The target was the DNA-binding transcriptional repressor LldR from Hyphomicrobiales.

Target sequence: MLIEGEMAYLAAERWAPDDMARLETALANMSREEDELGTVDEDLAFRAAIVAASHNKMGIAVYASKMPSIRIGMNMQRGVYKLLPKSRKPQGLKEHRAILDLIRDRKAAEVRDAIYNHISYFHSDLRRYG

Starting antibody Fv, numbered sequentially along each chain: VH: EVQLVESGGGLVQPGGSLRLSCAASGYRIRNVQSHWVRQAPGKGLEWVGMIDPFESTTRFNPNFKDRFTISADTSKNTAYLQMNSLRAEDTAVYYCATAFPSSKLFRYWGQGTLVTVSS VL: DIQMTQSPSSLSASVGDRVTITCKSSQSLYSSSSRLNYLAWYQQKPGKAPKLLIYWANYLQSGVPSRFSGSGSGTDFTLTISSLQPEDFATYYCQQGYDTPWTFGQGTKVEIK

This is the structural model for those sequences.
Amino acid sequence: MLIEGEMAYLAAERWAPDDMARLETALANMSREEDELGTVDEDLAFRAAIVAASHNKMGIAVYASKMPSIRIGMNMQRGVYKLLPKSRKPQGLKEHRAILDLIRDRKAAEVRDAIYNHISYFHSDLRRYG
Amino acid sequence: EVQLVESGGGLVQPGGSLRLSCAASGYRIRNVQSHWVRQAPGKGLEWVGMIDPFESTTRFNPNFKDRFTISADTSKNTAYLQMNSLRAEDTAVYYCATAFPSSKLFRYWGQGTLVTVSS
Amino acid sequence: DIQMTQSPSSLSASVGDRVTITCKSSQSLYSSSSRLNYLAWYQQKPGKAPKLLIYWANYLQSGVPSRFSGSGSGTDFTLTISSLQPEDFATYYCQQGYDTPWTFGQGTKVEIK
Repeated sequence: MLIEGEMAYLAAERWAPDDMARLETALANMSREEDELGTVDEDLAFRAAIVAASHNKMGIAVYASKMPSIRIGMNMQRGVYKLLPKSRKPQGLKEHRAILDLIRDRKAAEVRDAIYNHISYFHSDLRRYG
Repeated sequence: EVQLVESGGGLVQPGGSLRLSCAASGYRIRNVQSHWVRQAPGKGLEWVGMIDPFESTTRFNPNFKDRFTISADTSKNTAYLQMNSLRAEDTAVYYCATAFPSSKLFRYWGQGTLVTVSS
Repeated sequence: DIQMTQSPSSLSASVGDRVTITCKSSQSLYSSSSRLNYLAWYQQKPGKAPKLLIYWANYLQSGVPSRFSGSGSGTDFTLTISSLQPEDFATYYCQQGYDTPWTFGQGTKVEIK
């Protein structure tokens, strides 16, 4: 989603130590196996930590207002992924570690691009249901 | 709540072997690095090594001359330190500790398990 | 390997004293990409595991009293306790996370005078 990419850009520019600690905690808490269900809340916590690290009050407020819709979309995405061949399922933990490293190193443009590329699989698979 | 619990310490004779366990709860060891740090009686802290299960990498302090290996069982959320060819100077409290690749510090520590190597 | 040298090895102080411990690394701990110094300070009491006090040279860990502070950059770092309390009598360690093997200073024991 476009807002998440821009929030990650700002997070890379603006993060403070408490933000990085929250990002690390969110990553460490993710349960991730190829076929494991129920990672919506953990993934959402990581995305919310990025948005909070942007320190953009309007972006944070907009993200919060969209939280119910984002949760629904993530649940639908996981339903679609159960139907996909194993080779086409996303590698979310690897992508999240890469995103966190880009934010830590203040690679603002690169993390925005990584978020936009990450989003592409979300749209192509969910279009059939939504 | 994060907890790390070491086990497997005890008395062993020189040349013997022990395997230490570090059972983690409150986070997934697959997502971070598990480290071993030891402290001989009355001495300072010494880094032993680490495993990163996500990247499938290990690193060791060269002082142990390949006598130690580190492994992890992510399904049990447990890291292991295998110690072989033990010597008296390996007598120490062995801690497991968690490090995040991004922050490069030991945020969570267990309470330690004592290994005594004596004849 | 990056060597870490703490000074002093021990000190005696009274409650209320200002205490300063230094840590010197054999190489710079500063990363230009993250703009951080990868230096942490730990407190250890007898029979207990170390406890993180300060990370990235000068950032206070959550729940640690504000009388603890860290300063320094590159190769020279300082831990300061502005007004020593009875619970602060312990051994303090610095640790570098810049490059493996990660290494610790030899420790500084703070004792009651």

Every structure and binding outcome here was computed, and none was measured.

In round 1, the heavy-chain substitutions R30I and E55D together increased the binder's predicted affinity. Arg30 had hydrogen-bonded to the backbone of target Arg32 and rested against Arg32 and Glu33, whereas Ile30 lay against Arg32 and the hydrophobic Leu93. Asp55 gave up the salt bridge Glu55 had made with target Arg97. Nonpolar packing may have outweighed the lost polar contacts, but neither substitution was tried alone. The pair became the running best.

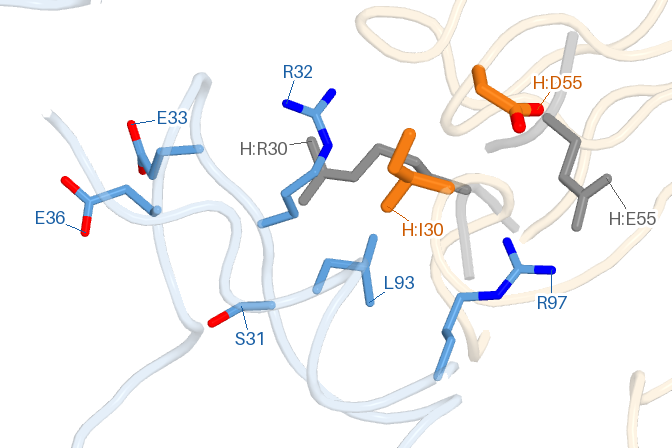
Heavy-chain R30I and E55D near target Arg32, Glu33, Leu93 and Arg97, with old side chains gray, new ones orange and target residues blue. These views use one predicted model apiece and draw its polar contacts as dashes; some don't hold up in repeat predictions, and the text doesn't count them.

Round 2 put Y59H in the light chain, which left modelled binding about as it was. Histidine sat against target Pro17 as tyrosine had, suggesting that either ring could cover the proline. Tyrosine was retained.

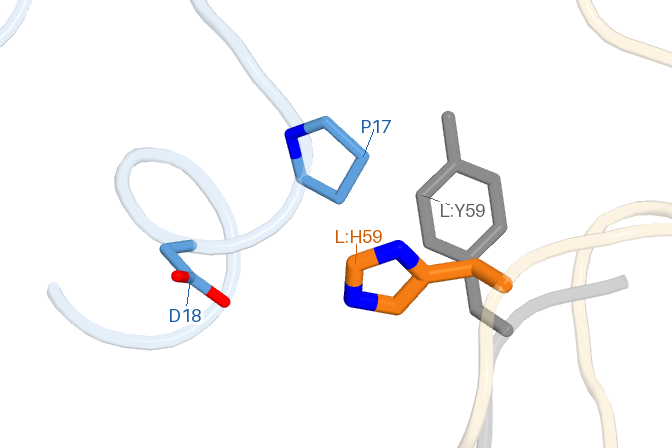
Light-chain Y59H beside target Pro17 and Asp18.

Round 3 assessed heavy-chain S102T, whose predicted binding was on par with that of the running best. Both residues hydrogen-bonded to target Glu24 and touched Met20, Leu100 and Arg104. The extra methyl group found no new partner, and serine stayed.

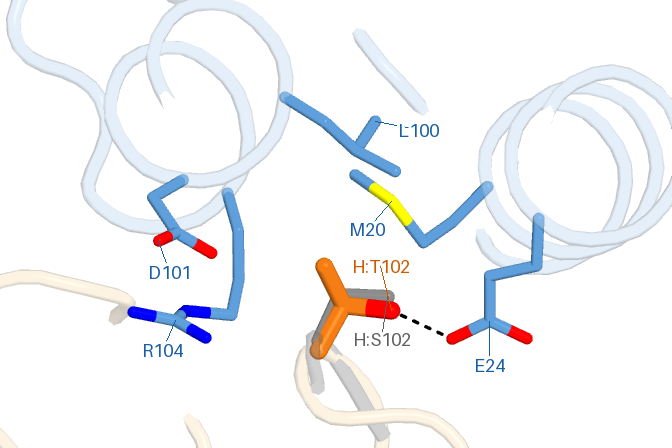
Heavy-chain S102T among target Met20, Glu24, Leu100 and Arg104.

In the round 4 prediction, heavy-chain R107D appeared to compromise binding severely. Arg107 had formed a salt bridge with target Glu24, and the variant could not be placed reliably on the target. Losing that bridge and bringing a negative charge near the glutamate was the likely cause. Arginine was kept.

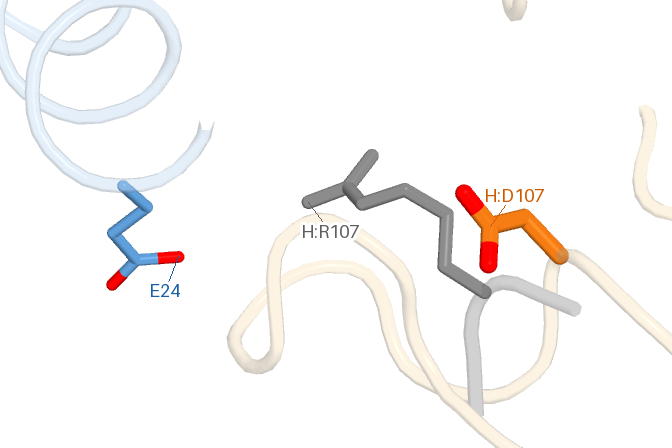
Heavy-chain R107D and target Glu24.

Round 5's heavy-chain D52Y decreased predicted affinity and was set aside. The salt bridge to target Arg97 became a hydrogen bond, while heavy-chain Phe100, Pro101 and Ser102 lost contacts with target Ala28, Arg104 and Leu100, respectively. The bulky, neutral ring probably both paired less well with arginine and disturbed the fit of CDR-H3.

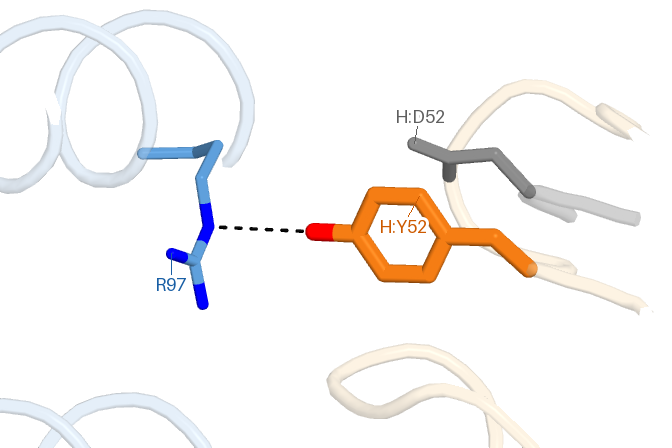
Heavy-chain D52Y and target Arg97.

Round 6 combined heavy-chain F100K with light-chain W56V, which greatly weakened computed binding. Phe100 had lain against target Glu24 and Ala28, and Trp56 had covered target Trp15, Pro17 and Met20. No dependable complex emerged, and the pair was dropped. Lost aromatic surface was a plausible cause, though each substitution's share was unknown.

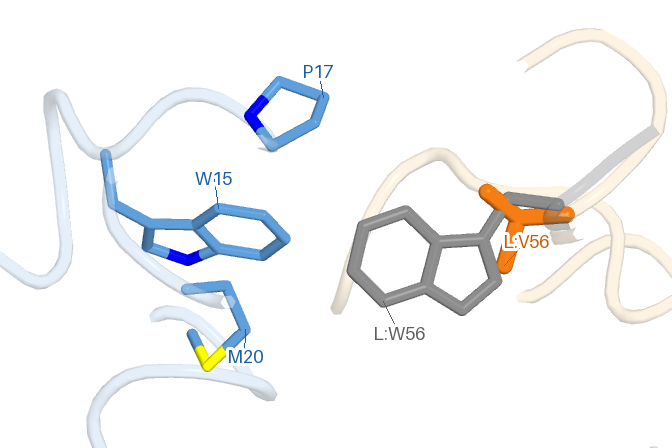
Light-chain W56V, laid onto the earlier design's pose, with target Trp15, Pro17 and Met20.

The round 7 variant carried heavy-chain F54E and S102F, and its predicted binding was far weaker than that of the running best. Phe54 had touched target Leu93 and Lys94, and Ser102 had hydrogen-bonded to target Glu24. The new contacts were too uncertain to read. A phenyl ring may have crowded the serine's site, but the added glutamate could also have mattered. Neither was kept.

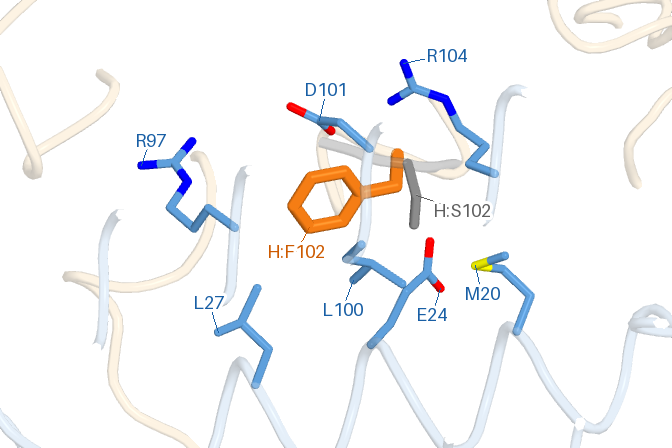
Heavy-chain S102F among target Met20, Glu24, Leu100 and Arg104.

As modelled in round 8, heavy-chain F54G appeared to boost binding, and it joined the running best. Glycine only grazed target Leu93 and Arg97, but the backbones of heavy-chain Ile30 and Asn31 gained hydrogen bonds to Arg97, and Asn31 gained another to target Arg32. Removing the ring may have let CDR-H1 settle closer, offsetting losses elsewhere that included a hydrogen bond from light-chain Ser34 to target Arg106.

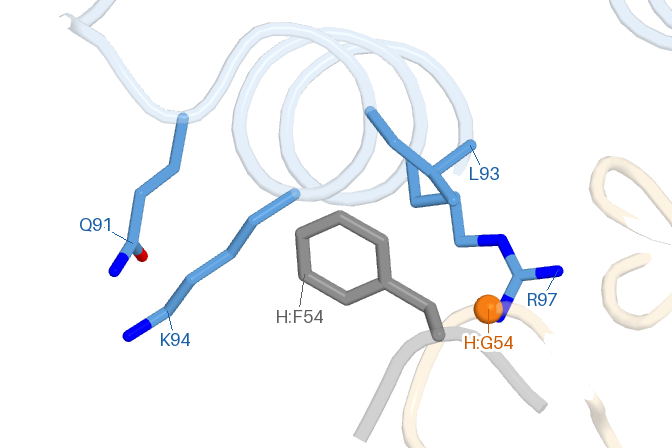
Heavy-chain F54G near target Leu93, Lys94 and Arg97.

In round 9, heavy-chain N31Q sharply decreased expected affinity. Asn31 had hydrogen-bonded to the target backbone at Leu27, Ala28 and Met30, as well as to Arg32 and Arg97. Glutamine yielded no trustworthy placement and was rejected. It offered the same amide, so its extra methylene probably put that group out of register with the backbone.

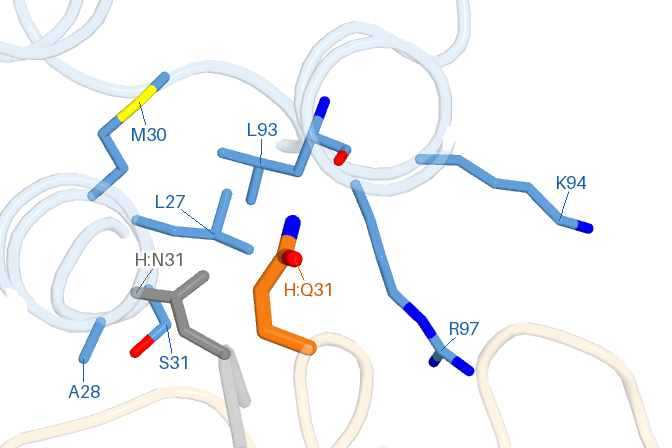
Heavy-chain N31Q near target Leu27, Ala28, Met30 and Arg97.

Round 10 returned to heavy-chain S102T, which now strengthened predicted binding and was carried forward. Threonine preserved serine's hydrogen bonds to target Glu24 and Arg104 and its contact with Leu100, and added packing against Arg104. The same substitution had been neutral before F54G, which suggested that the adjusted interface gave the methyl group a gap to fill.

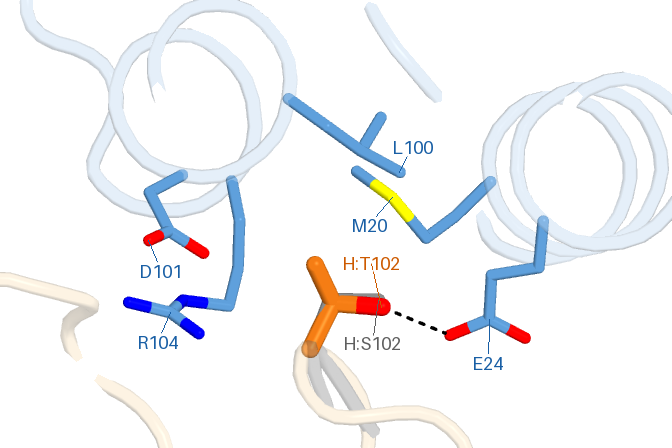
Heavy-chain S102T with target Glu24, Leu100 and Arg104.

Round 11 examined heavy-chain D52E, and its computed binding was far weaker than that of the running best. Glutamate still formed the salt bridge with target Arg97, and only the contact between light-chain Ser34 and target Arg104 disappeared. The longer side chain may have strained the fit, but the contacts did not explain so large a drop. Aspartate remained.

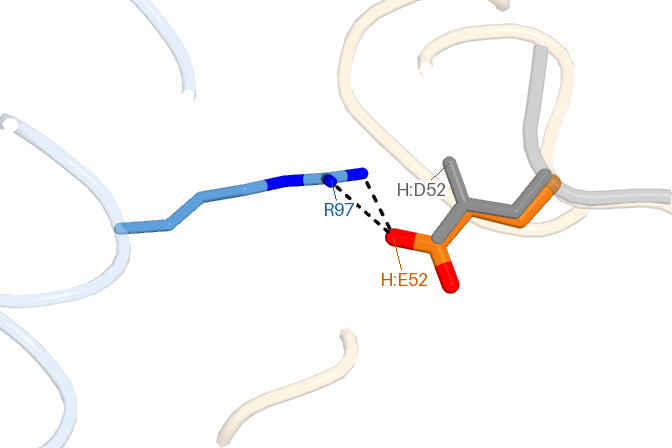
Heavy-chain D52E and target Arg97.

In the prediction for round 12, heavy-chain T102L with light-chain S34Q appeared to compromise binding badly. Thr102 had hydrogen-bonded to target Glu24, and Ser34 had rested against target Arg104 and Asp105. The variant lacked a credible bound arrangement and was discarded. Leucine, like phenylalanine earlier, added bulk and removed the hydroxyl, although both times a second substitution clouded the cause.

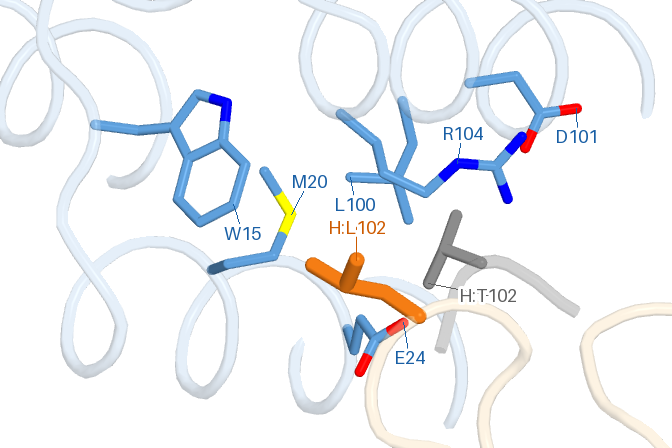
Heavy-chain T102L among target Met20, Glu24, Leu100 and Arg104.

Round 13's heavy-chain N31A and R107Y steeply decreased modelled affinity, and neither was retained. The complex could not be predicted with confidence. Alanine lacked the amide that had gripped the target backbone, and tyrosine lacked the charge that had paired with target Glu24, so either loss might have sufficed.

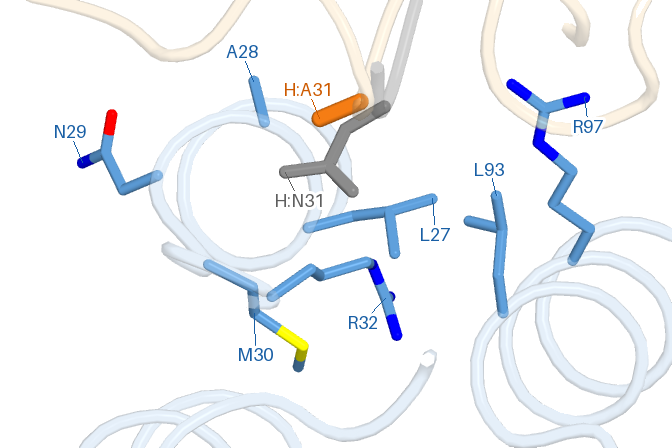
Heavy-chain N31A, laid onto the earlier design's pose, with target Leu27, Ala28, Met30 and Arg32.

Round 14 placed N31F in the heavy chain, which greatly weakened predicted binding and left the binder's position unresolved. A phenyl ring could not reproduce asparagine's hydrogen bonds to target Leu27, Ala28 and Met30. Taken with glutamine and alanine, this pointed to a site needing both an amide and a short reach. Asparagine stayed.

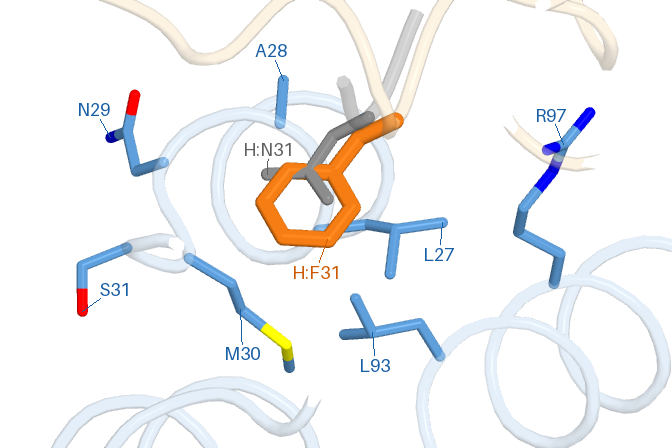
Heavy-chain N31F near target Leu27, Ala28, Met30 and Leu93.

The round 15 variant carried heavy-chain G26P and S34T, and its predicted binding was stronger than that of the running best, so both were adopted. Position 26 only brushed target Asn29 before and after, and position 34 had no lasting target contact in either form. Light-chain Ser34 and Trp56 lost contact with target Arg104 and Met20, respectively. The contacts did not account for the gain, though one or both of the more constrained residues may have steadied CDR-H1.

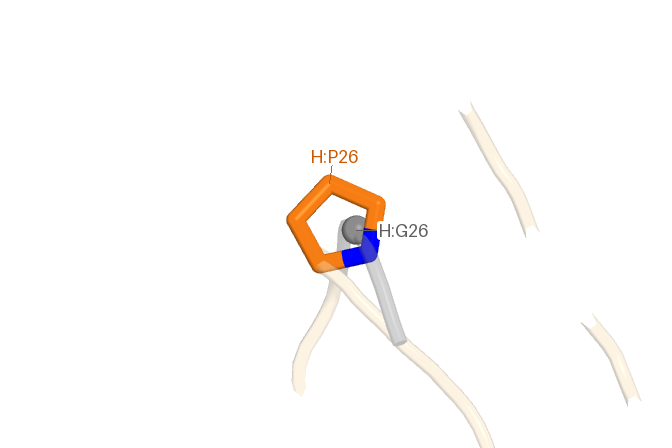
Heavy-chain G26P, with no target residue close enough to be drawn.

That design was the best overall, with a confidently modelled interface and far stronger predicted binding than the start. It carried heavy-chain G26P, R30I, S34T, F54G, E55D and S102T, with the light chain unchanged.

Final design: VH: EVQLVESGGGLVQPGGSLRLSCAASPYRIINVQTHWVRQAPGKGLEWVGMIDPGDSTTRFNPNFKDRFTISADTSKNTAYLQMNSLRAEDTAVYYCATAFPTSKLFRYWGQGTLVTVSS VL: DIQMTQSPSSLSASVGDRVTITCKSSQSLYSSSSRLNYLAWYQQKPGKAPKLLIYWANYLQSGVPSRFSGSGSGTDFTLTISSLQPEDFATYYCQQGYDTPWTFGQGTKVEIK

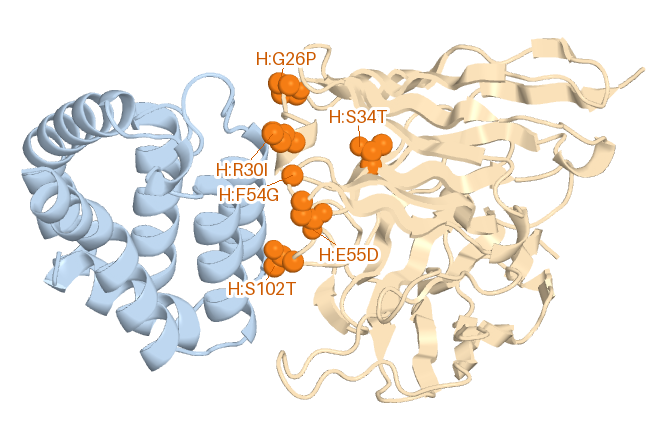
The whole final complex, with the target pale blue, the binder pale orange and the side chains that differ from the start as orange spheres.

Against this target, the predictions favored three heavy-chain anchors: Asn31 bonding to the target backbone at Leu27, Ala28 and Met30, a short acidic Asp52 facing target Arg97, and a positive Arg107 pairing with target Glu24, which heavy-chain Ser103 also hydrogen-bonded. Around these, they favored glycine over phenylalanine at heavy-chain position 54 and, with that glycine present, threonine at 102 against target Leu100 and Arg104. Heavy-chain Ile30 with Asp55, and Pro26 with Thr34, were supported only as pairs.

Aromatic rings supplied much of the remaining packing: heavy-chain Tyr27 and Phe100 on target Ala28, light-chain Trp56 on target Trp15, and light-chain Tyr59, where histidine also served, on target Pro17. The predictions disfavored reversing or removing the anchors' charges, and even lengthening Asn31 or Asp52 by one methylene. On the less certain evidence of paired substitutions, they also argued against bulk at heavy-chain position 102 and against giving up the Phe100 and Trp56 rings together.